Student: The target is a putative bacterial pterin-4-alpha-carbinolamine dehydratase: MNLMELASKKCIPCSTDATPMAREEAEKLVRALNGWSPAEFNGILKLQKDFIFKNFKEAIAFTNKVADIAEAEGHHPNIRIHKWNHVEIENFTHKINGLSENDFILAAKIDSITRSESTNTSE

The starting nanobody, numbered sequentially, is: EVQLVESGGGLVQAGGSLRLSCVASGITSDLMLMAWYRQPPGNERDWVATILNDETAYADSVKGRFTVSRDNAKNTLYLQMNSLEPEDTATYYCWDVLRSIWGQGTLVTVSS

A model of the two together, with the target as the first chain:
């Protein structure tokens, strides 16, 4: 499964019976992504990536695009703008205190924003 | 808001070709990430192809036979389908992935 295939999925609400994804499964899905890391905090596995932009306005514009995606999917990341031109995105599923496929679908859609050569490529 | 309308479906014999169109209309047509799905009779919707700006990806079952492209001047996506097989029979849907908006679908029937 590649980035575009994963980004083409739609997030589905987790059932109350869902369990968090194991680290081994998360590491397999991370291979479809670019620069995301599974990171554990207080026993909760989360998916994070730090994005870097040319300036603060571009960081804000990216954040607004992420917000639009999150609203359309009904699945929301934590977002932190820092160092004036960095945006850290952190995905996990609160209902299960861990990772679900939705966290990876969301990450893939967010990656698609920056994978455009017209928005990220120097000439 | 974005509205998507597919067209170009029809009956074609095996080995033939069809080109599907997906016309986007509405306020601000950011068509950066678009997908084609298909729903064979009695089955779930299956991913066919995705276009992200100038990059494309395809399901294994259609690689080498199908090509997705975009005409920005017309706000239109295309799916060129060559070497069609009876297994390609389905309703084909265009999807604005980031807005989660679907078209109405266009039926493609491939006869033996």
């Amino acid at each position: 499964m590649n980035l575009m295939e994963l980004a083409s999925k739609k997030c589905i609400p987790c059932s109350t019976d869902a369990t968090p994804m194991a680290r081994e499964e998360a590491e397999k899905l991370v291979r479809a992504l670019n620069g995301w890391s599974p990171a554990e905090f207080n026993g909760i596995l989360k998916l994070q990536k730090d994005f870097i932009f040319k300036n603060f306005k571009e960081a804000i514009a990216f954040t607004n695009k992420v917000a639009d995606i999150a609203e359309a999917e009904g699945h929301h990341p934590n977002i932190r703008i820092h160092k004036w031109n960095h945006v850290e995105i952190e995905n996990f599923t609160h209902k299960i205190n861990g990772l679900s496929e939705n966290d990876f679908i969301l990450a893939a859609k967010i990656d698609s924003i920056t994978r455009s050569e017209s928005t990220n490529t120097s000439e | 808001e974005v509205q998507l309308v597919e067209s170009g479906g029809g009956l074609v014999q095996a080995g033939g070709s069809l080109r599907l169109s997906c016309v986007a209309s509405g306020i601000t047509s950011d068509l950066m990430l678009m997908a084609w799905y298909r729903q064979p009779p009695g089955n779930e919707r299956d991913w066919v192809a995705t276009i992200l700006n100038d990059e494309t990806a395809y399901a294994d079952s259609v690689k080498g036979r199908f090509t997705v492209s975009r005409d920005n001047a017309k706000n239109t996506l295309y799916l060129q389908m060559n070497s069609l097989e009876p297994e390609d029979t389905a309703t084909y849907y265009c999807w604005d992935v980031l807005r989660s908006i679907w078209g109405q679908g266009t039926l493609v029937t491939v006869s033996s």

Tutor: Every structure and binding effect here is computed, not measured.

Student: Give me a call on Leu52 to Val: keep, cut, or indifferent? This CDR2 leucine packs against the target's Ser112 and Arg115.

Tutor: Cut; predicted binding worsens, and no reliable pose emerges. Valine may be too short to reach that helix.

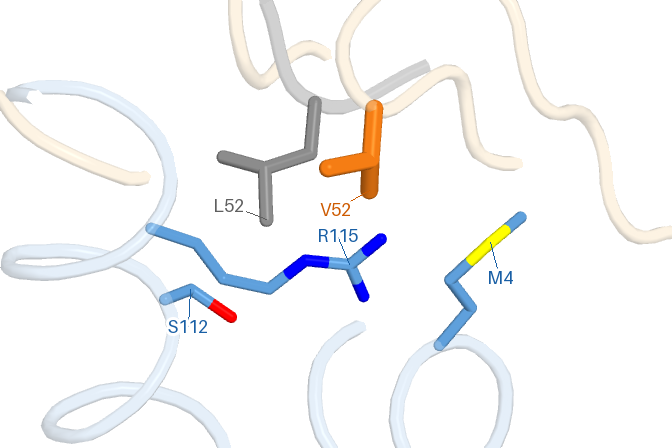
Leu52 to Val near target Met4, Ser112 and Arg115, with the old side chain gray, the new orange and the target blue. Only one of the repeated predictions is pictured each time, with dashes for its possible hydrogen bonds; the discussion ignores those that don't recur across predictions.

Student: Met34 in CDR1 makes no lasting target contact. Tell me whether Met34 to Ile leaves binding better or worse.

Tutor: Better, as modelled, so this becomes the parent. Isoleucine makes no lasting contact either; it may help by supporting the nanobody's fold.

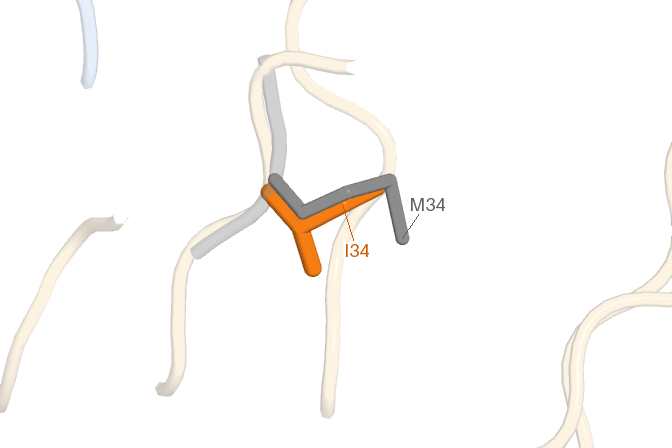
Met34 to Ile, with no target residue nearby.

Student: Leu33 in CDR1 grazes target Ala7 and Ser112. Would the nanobody bind better or worse after Leu33 to Phe?

Tutor: Neither; it is predicted to be similar, so the parent stays. The ring packs against both residues, without evident benefit.

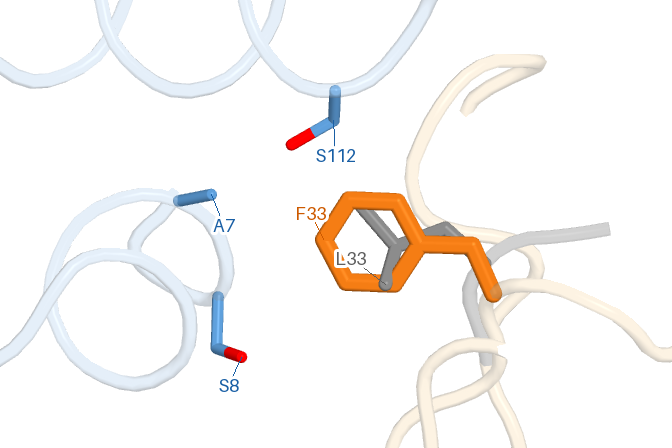
Leu33 to Phe beside target Ala7, Ser8 and Ser112.

Student: Thr56 in CDR2 brushes target Met4, and Leu98 in CDR3 rests on target Ile69 and Lys109. True or false: Thr56 to Val with Leu98 to Lys weakens binding.

Tutor: True, predicted binding is far weaker, with no dependable pose. A lysine beside greasy Ile69 and positive Lys109 plausibly hurts, though either change could be responsible.

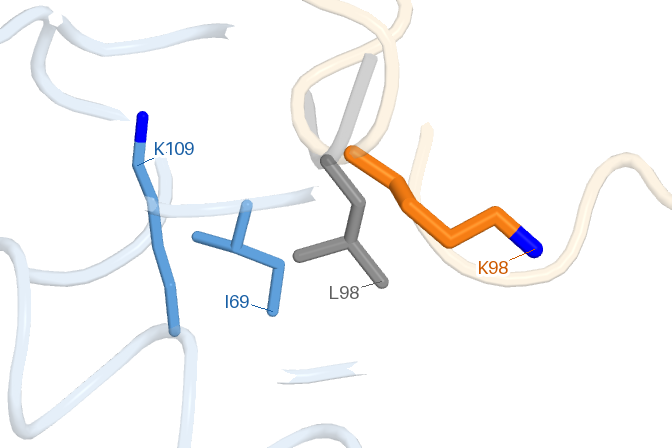
Leu98 to Lys, overlaid on the parent's pose, near target Ile69 and Lys109.

Student: Keep, cut, or indifferent on Leu33 to Phe with Arg99 to Thr? Leu33 grazes target Ala7 and Ser112, and Arg99 in CDR3 skims target Ala72.

Tutor: Keep both; predicted binding improves. Phe33 packs on Ala7 and Ser112, while Thr99 still only skims Ala72. The binder's Leu31 and Leu98 gain target Ile113, and Leu98 leaves Lys109. Since Phe33 alone was neutral, Thr99 seems to matter, perhaps by removing positive charge near the target's lysines.

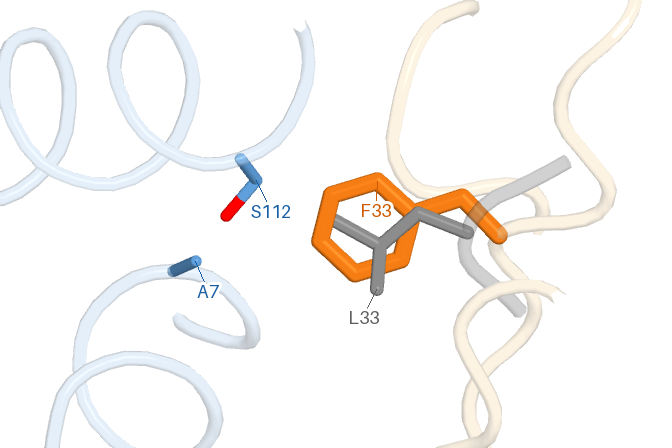
Leu33 to Phe beside target Ala7 and Ser112.

Student: Phe33 now lies against target Ala7 and Ser112. Tell me whether Phe33 to Ile binds better or worse than the parent.

Tutor: Worse, by prediction. Isoleucine only brushes Ser112, and the binder's Leu98 loses target Ile113. Binder Leu52 gains target Ser116, and Val97's backbone hydrogen-bonds to target Lys109, apparently without compensating. Since leucine matched phenylalanine, isoleucine's branching near the backbone may be the problem.

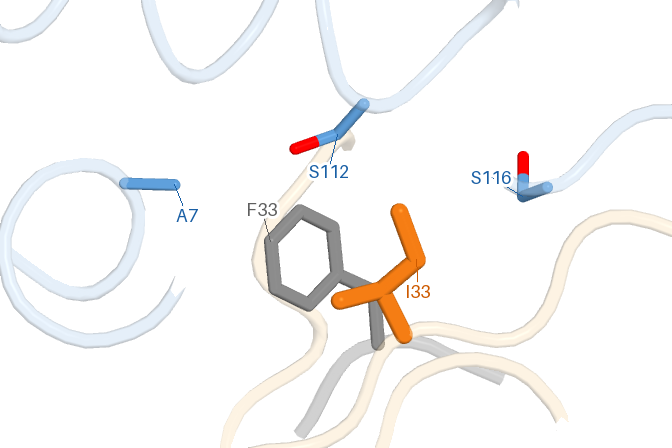
Phe33 to Ile near target Ala7, Ser112 and Ser116.

Student: Would binding be better or worse after Met32 to Phe and Glu55 to Gln? Met32 in CDR1 has no steady contact; Glu55 in CDR2 packs on target Met4 and salt-bridges target Arg115.

Tutor: Better, the predictions say, and both carry forward. Phe32 has no steady contact either, and Gln55 keeps Met4 but loses the salt bridge. The contacts don't explain the gain, and neither change can take sole credit.

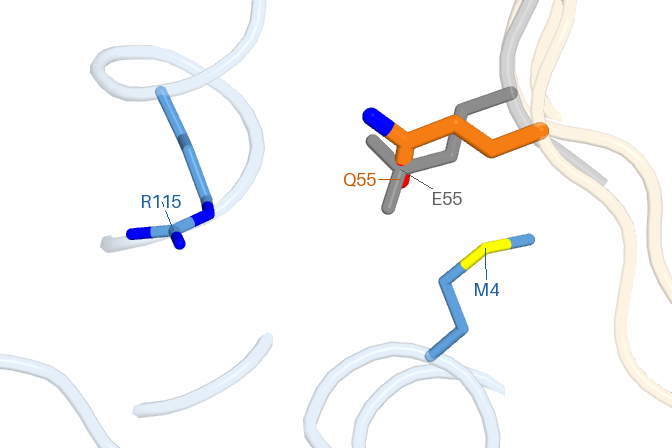
Glu55 to Gln near target Met4 and Arg115.

Student: Leu31 in CDR1 touches target Ile113; Thr50 in CDR2 packs on target Met4 and hydrogen-bonds to target Ser8. True or false: Leu31 to Phe with Thr50 to Phe weakens binding.

Tutor: True; modelled binding falls sharply, leaving no trustworthy pose. Phe50 cannot supply threonine's hydroxyl, and either ring could crowd the interface.

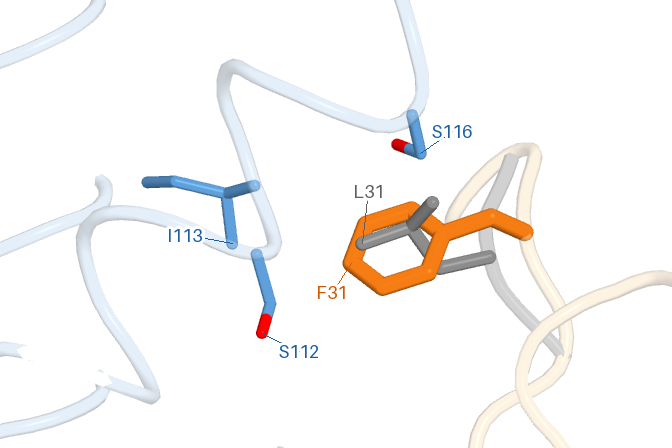
Leu31 to Phe, overlaid on the parent's pose, near target Ser112, Ile113 and Ser116.

Student: What's your call on Leu52 to Phe with Val97 to Asp? Leu52 now rests on target Met4, and Val97 in CDR3 on target Lys109.

Tutor: Cut; predicted binding is far worse. Phe52 touches target Met4, Ile69, Ser112 and Ile113. Asp97 salt-bridges target Lys10 and Lys109 but sits near negative Glu73. The pose shifts, bringing CDR1 onto target Lys65, Asp68 and Ile69, while the binder's Leu31 loses Ile113, Phe33 loses Ser112 and Tyr37 loses its hydrogen bond to Ser8's backbone. The new contacts apparently cannot replace the original fit.

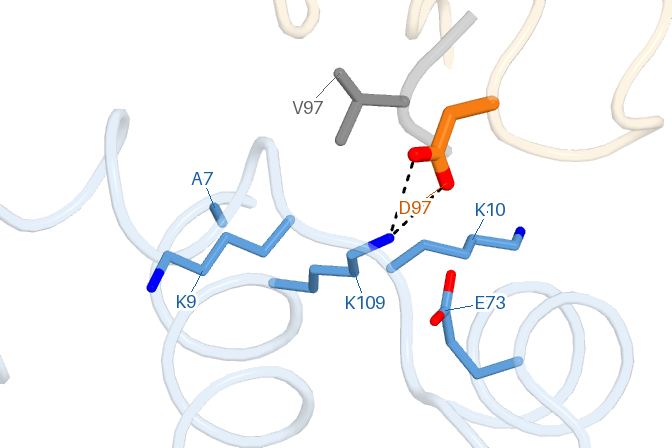
Val97 to Asp near target Lys10, Glu73 and Lys109.

Student: Tell me whether Leu31 to Phe with Val97 to Trp is better or worse. In the parent they touch target Ile113 and Lys109, respectively.

Tutor: Much worse in the prediction, with no settled pose. Both add bulk, so crowding is plausible at either site.

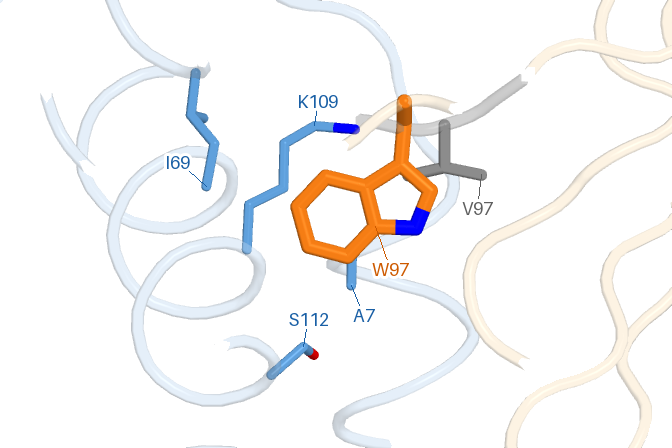
Val97 to Trp near target Ala7, Ile69, Lys109 and Ser112.

Student: Would the current parent bind better or worse after Phe33 to Ile? The ring still covers target Ala7 and Ser112.

Tutor: Far worse, as computed. Isoleucine again loses Ala7 and only grazes Ser112, reinforcing the idea that its shape fits poorly.

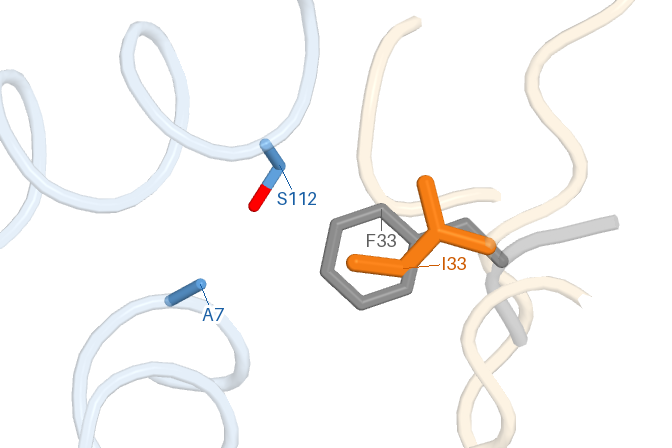
Phe33 to Ile beside target Ala7 and Ser112.

Student: True or false: Ile34 to Met, at a position without steady target contact, weakens binding.

Tutor: True, it is predicted to be far weaker, with no convincing pose. This agrees with the second round and suggests that isoleucine supports the binding surface indirectly.

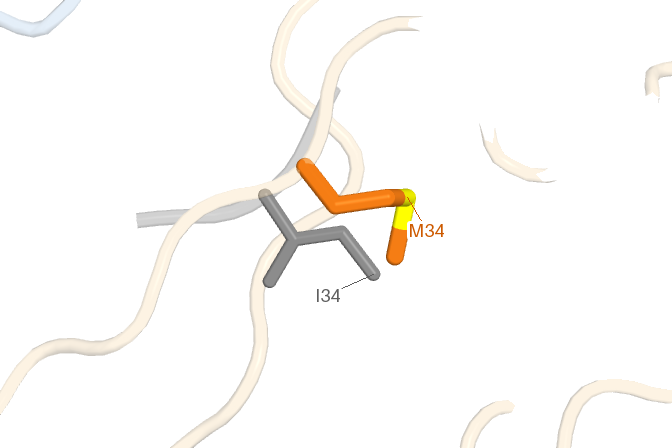
Ile34 to Met, with no target residue nearby.

Student: Keep, cut, or indifferent on Thr50 to Ile with Asn53 to Tyr? Thr50 engages target Met4 and Ser8; Asn53 in CDR2 brushes target Ser116.

Tutor: Cut; expected binding drops steeply, and no clear pose forms. Losing the hydrogen bond to Ser8 is again a suspect, though tyrosine's bulk could also be responsible.

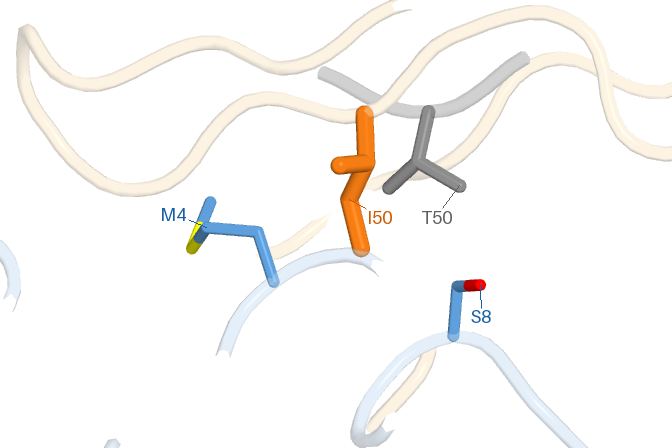
Thr50 to Ile beside target Met4 and Ser8.

Student: Asn53 skims target Ser116, and Leu98 packs on target Ile69 and Ile113. Tell me whether Asn53 to Asp with Leu98 to Gly is better or worse.

Tutor: Far worse, by prediction. Asp53 gains a salt bridge to target Arg115, but Gly98 hardly reaches Ile69. Lost hydrophobic packing probably outweighs the charge pair.

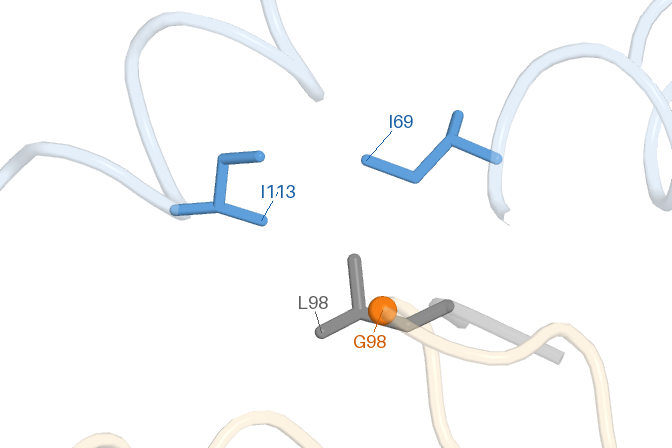
Leu98 to Gly near target Ile69 and Ile113.

Student: Would binding be better or worse after Ile34 to Met with Gln55 to Glu? Ile34 has no steady contact, and Gln55 lies on target Met4.

Tutor: Much worse, as modelled. Met34 stays out of steady contact, while Glu55 keeps Met4 and restores the bridge to target Arg115. Met34 alone was very costly, so it could account for this.

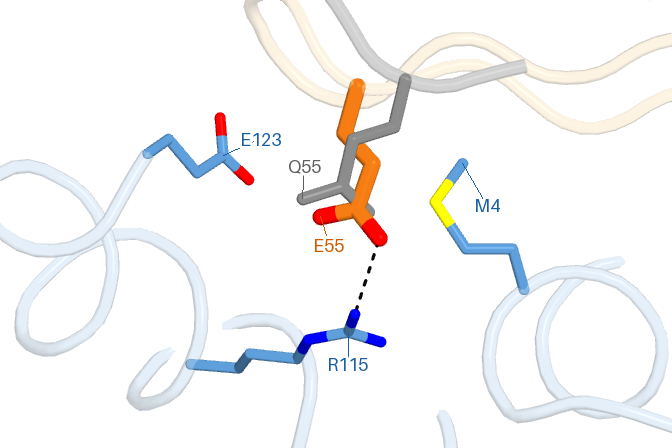
Gln55 to Glu near target Met4, Arg115 and Glu123.

Student: Gln55 touches target Met4; Ser100 in CDR3 hydrogen-bonds to target Lys10 and packs on target Ala72. True or false: Gln55 to Glu with Ser100 to Asn weakens binding.

Tutor: True, predicted binding is weaker. Glu55 again bridges to Arg115. Asn100 packs on Lys10 and hydrogen-bonds to Ala72's backbone instead, and the binder's Leu98 loses target Ile113. The larger asparagine may nudge CDR3, but neither change is isolated.

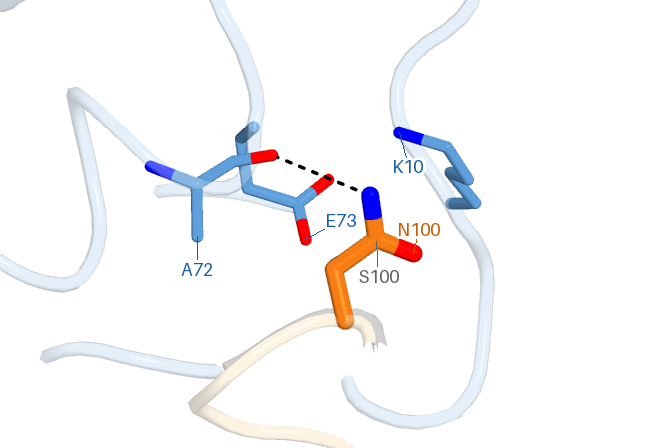
Ser100 to Asn near target Lys10, Ala72 and Glu73.

Student: Which design comes out best overall?

Tutor: The parent from round seven, carrying Met32 to Phe, Leu33 to Phe, Met34 to Ile, Glu55 to Gln and Arg99 to Thr. It is predicted to bind far better than the start, with moderate confidence in the interface: EVQLVESGGGLVQAGGSLRLSCVASGITSDLFFIAWYRQPPGNERDWVATILNDQTAYADSVKGRFTVSRDNAKNTLYLQMNSLEPEDTATYYCWDVLTSIWGQGTLVTVSS

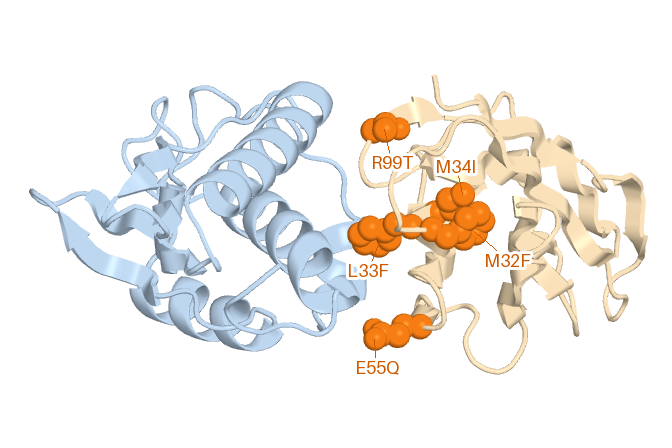
The final complex, with the target pale blue, the binder pale orange and changed side chains as orange spheres.

Student: What does this target want from a binder?

Tutor: The predictions favor medium-sized aliphatic side chains on its helices: the binder's Leu31 on Ile113, Leu98 on Ile69 and Ile113, Val97 on Lys109, and Leu52 on Met4. Binder Phe33 covers Ala7 and Ser112, and Ile34 seems to help indirectly.

Small hydroxyl side chains supply hydrogen bonds, binder Thr50 to target Ser8 and Ser100 to Lys10. The binder's Tyr37, Trp47 and Trp95 also gather around Ser8, and Ala57 meets Met4, though these four are never varied. Neutral Gln55 and Thr99 belong to the favored combination.

The predictions disfavor Ile33, Met34 and Val52 in the binder. Less certainly, because the changes came in pairs, they discourage bulk at 31, 50 and 97, and lysine or glycine at 98. Avoid trading packing for salt bridges: every variant that gains one is predicted to bind worse.